# Editing a minibinder against an ABC transporter ATP-binding protein

The target is an ABC transporter ATP-binding protein from Bacillota.

Target sequence: MIKIQNLKKVYKDCVALDTVSMHIRKGGFVAIIGASGSGKITMLNIIGGLDTDYMGSCVVRNKEMSSLSDVECCTLRSRYISYVYQFFNLISFLTVKENVCLASQIKGKKVDAKELNQVLKLLGLEHKKDRFANELSGGQQQRVAIARAILAHTDIILADEPTGNLDGENAENVMDILKALNKEGKTIVLVTHDLKIANYADRIIRLEQGKIV

Starting binder sequence: MSRRRRAQRKAFFDELMHLVRAEGILDEDEIASVEAEPDEDKRMERLARLIRRALERAARRRRRR

The two are predicted to dock like this:
Amino acid sequence: MIKIQNLKKVYKDCVALDTVSMHIRKGGFVAIIGASGSGKITMLNIIGGLDTDYMGSCVVRNKEMSSLSDVECCTLRSRYISYVYQFFNLISFLTVKENVCLASQIKGKKVDAKELNQVLKLLGLEHKKDRFANELSGGQQQRVAIARAILAHTDIILADEPTGNLDGENAENVMDILKALNKEGKTIVLVTHDLKIANYADRIIRLEQGKIV
Amino acid sequence: MSRRRRAQRKAFFDELMHLVRAEGILDEDEIASVEAEPDEDKRMERLARLIRRALERAARRRRRR
């Protein structure tokens, strides 16, 4: 699914990643752990096609990410990759339903109302679909972001500190949901500094100063 | 962290911009008006409002046909 070989990323005078290699199988759940500045965010951005300016190789779904045109990269991300952000990135003046369905509606695809309702019910949001995103708690907002990722029907979920703004009970709920999605066949790449969160993954890869340790 | 939050907002904005360009739901003038806004929060808000308007236009056309 994701194959990284001798990946190197340099920002001006900073080597953010220094010859990193790893393989993430289809349906794998991998946690990349490290301190601030370790390269874990840089790794996630490269895997996600948000940063295609790197040396070495990063292949996602049999495509070398650095060789893709802007259009090809957008298509790959739209089709195969969903993000769950630490800070949710919901649009505050859109409702829950509007946030969740945004990508499908832009693509002109029909949104299955039964699936929408089932996903919202699974996430404890069935009575909130007409609420604005900014009216929700942090835990509810993260569950809306997860609903958005589910309804995007992508193969890969990239989670960037998905529990960093949540209390312990909400954090456990979010991680249980991600684990359930993984058991259903989703590939999950999790970036975190928290070992308790990382332990939800099948594999933990530790980065220090841009290197696997 | 303010820097990390800003970076994630930029990543999400870029994600949406790439999608609207790929699907062609906004014209070049609309895209230029978004890119001309220097304030990151206002830029995202403008993009989201334009997307909503475009989706409403598309829905109206489907009902007429």

No experiment stands behind the structures or binding outcomes described here; all are computed predictions.

## Around the target's Phe93 and Cys74

Predicted binding of the target improves after A48I. On binder helix 3, Ala48 rests against the target's Ile91 and Phe93, and isoleucine keeps both partners while binder Arg49 loses touch with Phe93. The larger, branched side chain probably covers this hydrophobic patch more fully. This design becomes the parent, the best so far and the base for further edits.

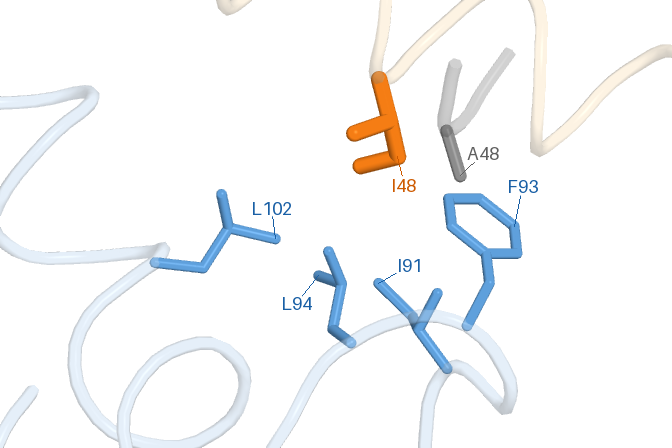
A48I, with the old side chain in gray, the new one in orange, and target residues Ile91, Phe93, Leu94 and Leu102 in blue. Throughout, dashed lines are the polar contacts of just the one model drawn; the text goes by what most predictions agree on, which may be fewer bonds.

The modelled grip of the A22N design neither tightens nor loosens appreciably. On binder helix 1, Asn22 keeps alanine's contact with target Cys74 and adds a hydrogen bond to target Thr75. Meanwhile, binder Glu15 trades its hydrogen bond to target Tyr85 for a salt bridge with target Arg77. Gains and losses may cancel, and the edit is not kept.

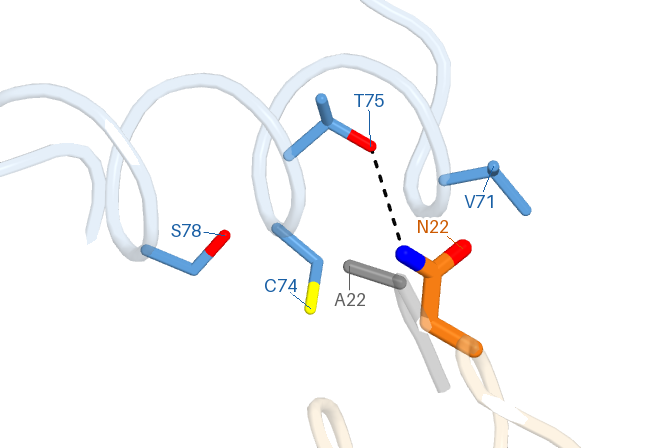
A22N beside target Cys74, Thr75 and Ser78.

## The target's Gln86 loop and Ile106 helix

The computed read on R4K+R5A+E23S is a probable gain in affinity. Early in binder helix 1, Lys4 preserves arginine's contact with target Phe87 and salt bridge to target Asp160, and adds a hydrogen bond to target Gln86. Binder Ala5 still reaches Phe87. At the helix's other end, Ser23 gives up target Lys107 but hydrogen-bonds to the backbone of target Ile106. No single edit can take the credit, and all three pass into the parent.

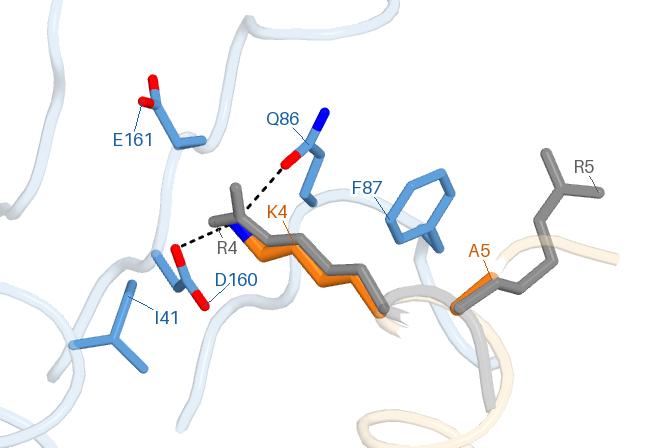
R4K and R5A near target Gln86, Phe87 and Asp160.

In models of the complex, the Q8E+E45R design binds more favorably than the parent. Like glutamine, binder Glu8 touches target Tyr85 and hydrogen-bonds to the backbone of target Gln86 and Phe87. It also nestles against that loop and bonds to target Asn89 through its side chain, although it brings negative charge close to target Asp160. On binder helix 3, Arg45 lies against target Phe93, as glutamate did. Both edits are carried forward, though this design alone cannot separate their effects.

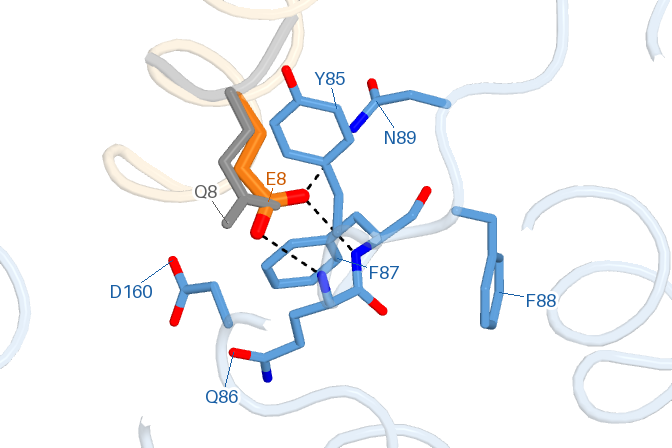
Q8E among target Tyr85, Gln86, Phe87, Asn89 and Asp160.

Given L19A, predicted binding drops. Leu19, on binder helix 1, fits against the target's Ser78, Ala103 and Ile106, whereas alanine only grazes Ser78 and Ile106. Shortening the side chain probably leaves a largely nonpolar hollow unfilled, so the parent keeps leucine.

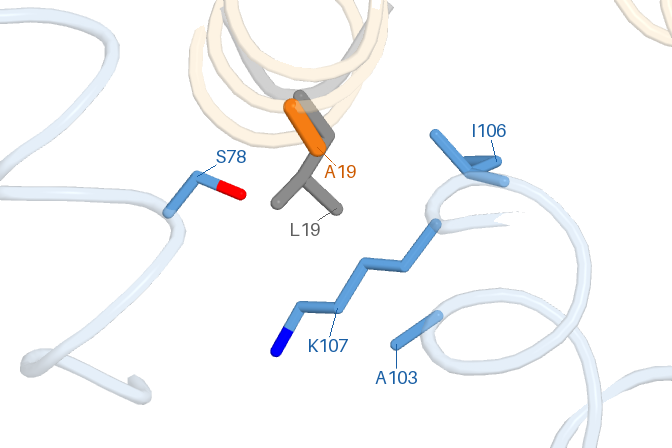
L19A facing target Ser78, Ala103 and Ile106.

The predicted effect of E15W+L19W+S23M on binding, judged against the parent, is a large reduction. Binder Trp15 reaches target Ala103 but abandons glutamate's contact with target Tyr83 and hydrogen bond to target Tyr85. Binder Trp19 exchanges Ala103 for target Lys107, and binder Met23 loses the backbone bond to target Ile106. The added bulk may fit poorly while sacrificing polar contacts, and none of these edits is kept.

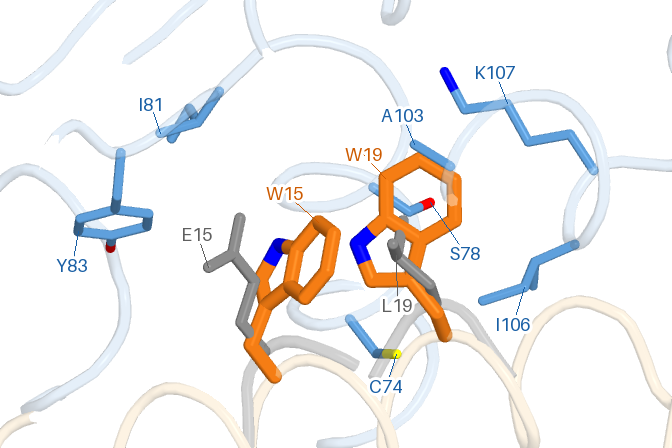
L19W and E15W with target Ser78, Tyr83, Ala103, Ile106 and Lys107.

## Binder helix 1 along the target's Tyr85 and Asn89

After E8L+A11M+L16P, predicted binding deteriorates sharply. The binder cannot be placed reliably on the target, so only the parent's contacts offer clues. Binder Leu8 cannot make glutamate's side-chain hydrogen bonds, and Met11 adds bulk where alanine skims target Tyr85. Proline may also distort the helix where binder Leu16 meets target Leu102. The parent stands.

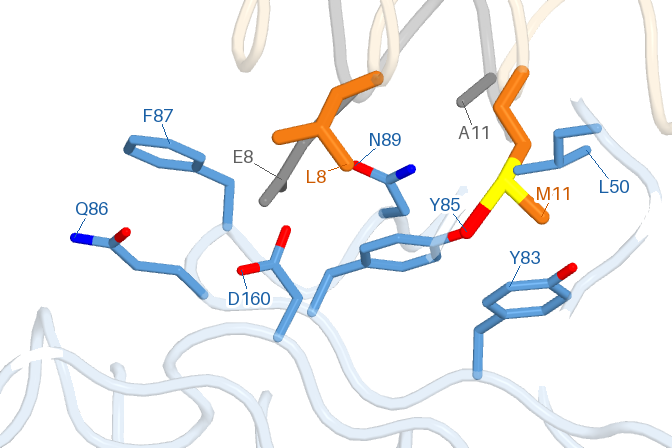
E8L and A11M near target Leu50, Tyr85, Gln86 and Asn89.

The modelled grip of the E8K design loosens greatly. Binder Lys8 forms a salt bridge with target Asp160, hydrogen-bonds to target Gln86 and touches target Phe87, but binder Lys4 loses exactly those interactions. Glutamate's bonds to the target's loop backbone and Asn89 vanish too. The two lysines appear to compete for one site, so an attractive charge pairing merely replaces an existing one. The edit is dropped.

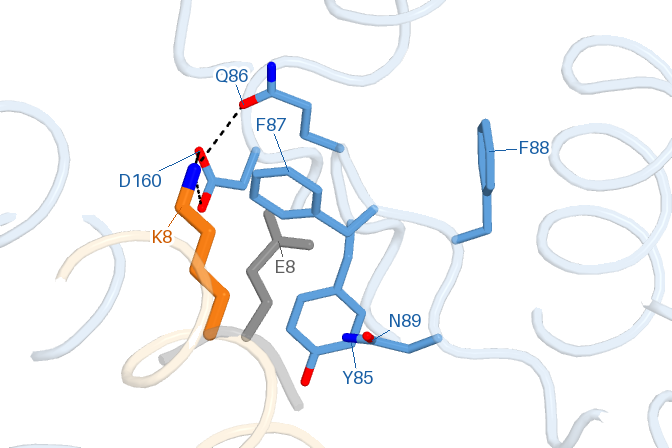
E8K beside target Gln86, Phe87, Asn89 and Asp160.

For E8D+L16K+I51L, the computed read is a probable large loss in affinity. No dependable arrangement of the complex emerges. Binder Asp8 may be too short for glutamate's hydrogen bonds, Lys16 puts a charge where leucine met target Leu102, and Leu51 reshapes the binder side chain facing target Ile106. Any of these could contribute, and none is retained.

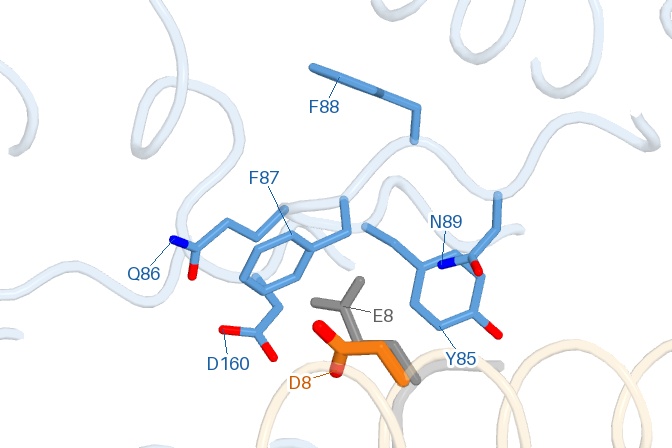
E8D, laid onto the parent's pose, near target Gln86, Phe87, Asn89 and Asp160.

The F12L+L16S+H18K design is predicted to bind far less favorably than the parent. Again its placement is uncertain. In the parent, binder Phe12 sits among the target's Tyr85, Asn89, Ile91 and Arg148, binder Leu16 covers target Leu102, and binder His18 meets target Cys74 and Arg77. Shrinking two hydrophobic side chains on one helix face plausibly undermines the packing, though the lysine may matter too. The parent is unchanged.

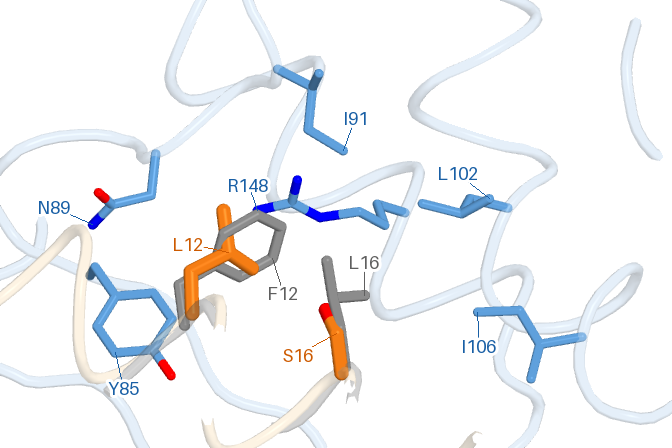
F12L and L16S, laid onto the parent's pose, with target Tyr85, Ile91, Leu102 and Arg148.

With E8Y+E15D, expected binding drops. Binder Tyr8 lies against the target's Leu50, Tyr83 and Tyr85 and hydrogen-bonds to its Asp160, but releases the backbone of target Gln86 and Phe87. The shorter binder Asp15 pairs with target Arg77 instead of bonding to Tyr85, and binder His18 loses its hydrogen bond to Arg77. The new contacts apparently fail to repay the old ones, and both edits are set aside.

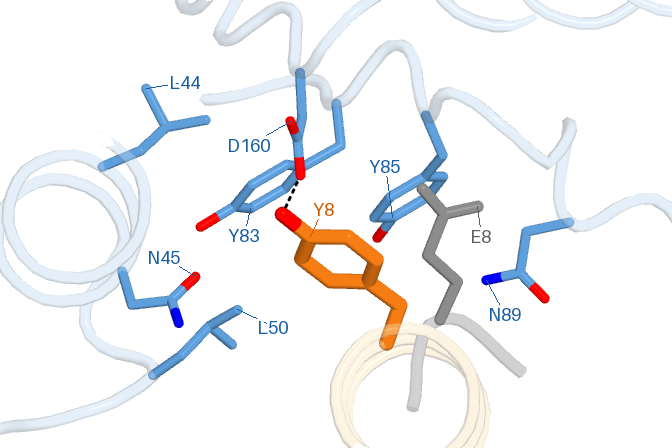
E8Y among target Leu50, Tyr83, Tyr85 and Asp160.

Judged against the parent, the effect of E8Q+V20A is a reduction in predicted binding. Binder Gln8 hydrogen-bonds to target Asp160 but loses the backbone bond to target Gln86. Binder Val20 leans on target Ile106, which alanine scarcely reaches, and binder Glu15 also lets go of target Tyr83 and Tyr85. This design alone cannot apportion the loss, and neither edit is kept.

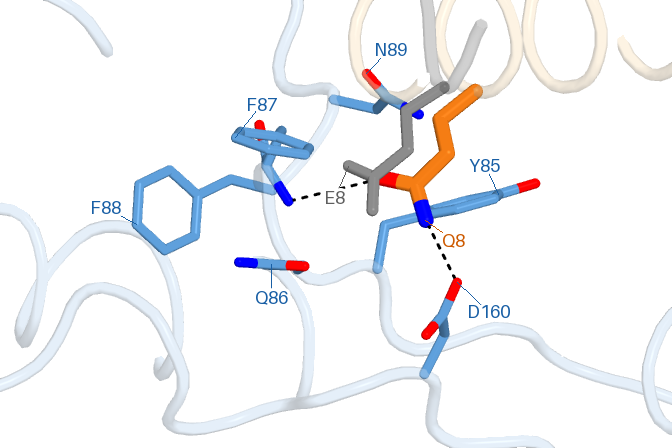
E8Q near target Gln86, Phe87, Asn89 and Asp160.

Computed binding deteriorates after A11L+F12L+V20A. Binder Leu11 gains contact with target Leu50, but binder Leu12 holds only target Asn89 and Ile91, losing the phenyl ring's reach to target Tyr85 and Arg148. Binder Ala20 again falls almost clear of target Ile106. Thinner packing at positions 12 and 20 probably outweighs the new contact, so the parent stays.

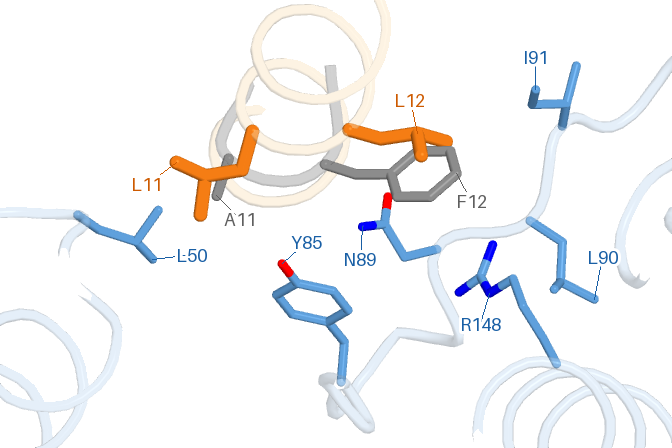
F12L and A11L with target Leu50, Tyr85, Asn89, Ile91 and Arg148.

The predicted grip of the R9M design loosens. Binder Arg9 only brushes target Asn89, and methionine settles more closely against it, which does not explain the loss. Further along the helix, binder Phe12 and Glu15 lose interactions with target Tyr85, so the cost may be indirect. Arginine is retained.

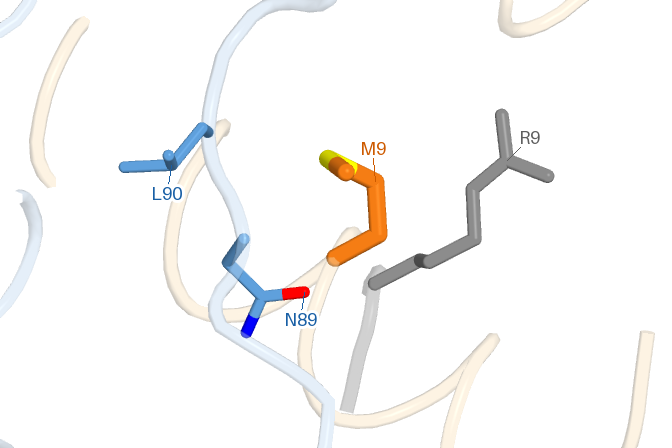
R9M beside target Asn89 and Leu90.

The computed read on E8Q alone is probably no real difference in affinity. Binder Gln8 keeps the bonds to the backbone of target Gln86 and Phe87, gives up some packing there, and replaces the like-charge approach to target Asp160 with a hydrogen bond. The parent keeps Glu8, but either residue seems to serve. By inference, V20A is the likelier cause of the loss in E8Q+V20A, and E45R the likelier source of the gain in Q8E+E45R.

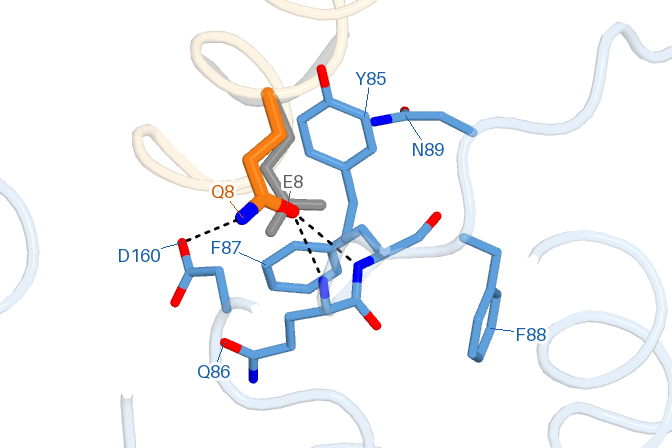
E8Q with target Tyr85, Gln86, Phe87, Asn89 and Asp160.

## Beside the target's Ile106 and Arg77

In models of the complex, the I51D design binds far less favorably than the parent. Ile51, on binder helix 3, presses against target Ile106, while the aspartate design has no trustworthy bound position. Burying a charge is costly, and here it may disturb the interface, the binder's own fold or both. Isoleucine stays.

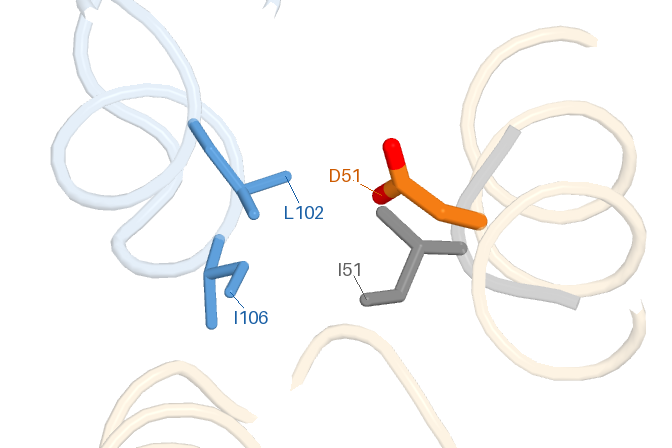
I51D, laid onto the parent's pose, near target Leu102 and Ile106.

Given H18R, predicted binding stays about level. Binder His18 touches target Cys74 and hydrogen-bonds to target Arg77, whereas arginine loses these contacts and sets its positive charge near Arg77. Binder Glu15 shifts from target Tyr83 and Tyr85 into a salt bridge with Arg77, which may compensate. The edit is not adopted.

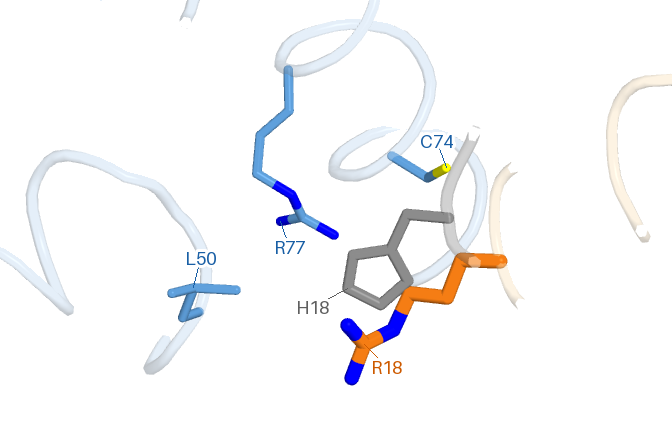
H18R near target Leu50, Cys74 and Arg77.

## The whole interface

The best design carries R4K+R5A+Q8E+E23S+E45R+A48I. It is predicted to bind far better than the starting binder, with a confidently modelled interface.

Final binder sequence: MSRKARAERKAFFDELMHLVRASGILDEDEIASVEAEPDEDKRMRRLIRLIRRALERAARRRRRR

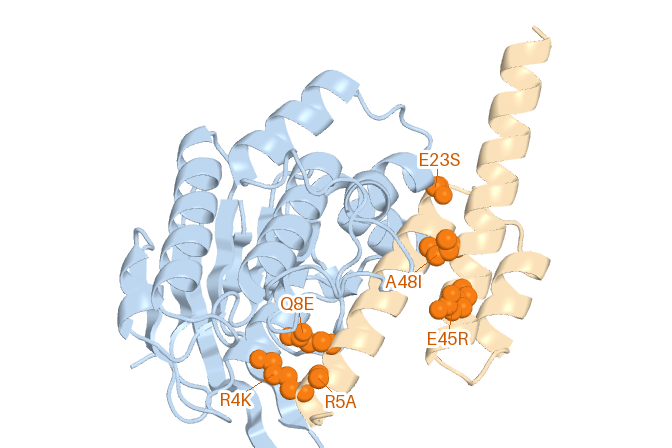
The final complex, with the target in pale blue, the binder in pale orange and the side chains that differ from the start as orange spheres.

The predictions favor a binder that joins a polar anchor to well-fitted hydrophobic packing. The anchor has binder Lys4 paired with target Asp160, and glutamate or glutamine at position 8 bonding to the backbone of target Gln86 and Phe87. Binder Glu15 and Ser23 add hydrogen bonds further along, though neither is tested alone.

For packing, the favored binder places aromatic Phe12 between target Tyr85 and Ile91, and aliphatic Leu16, Leu19, Val20 and Ile51 against the target helix bearing Leu102 and Ile106. Binder Ile48 and Arg45 cover target Phe93. Binder positions 18 and 22 tolerate the single edits tried, without gain.

The predictions argue against a competing lysine at binder position 8, methionine at 9 and a negative charge at 51. They also disfavor shrinking Leu19 and, on the less direct evidence of combined edits, shrinking Phe12 or Val20, putting proline or a polar residue at 16, or crowding positions 15 and 19 with tryptophan.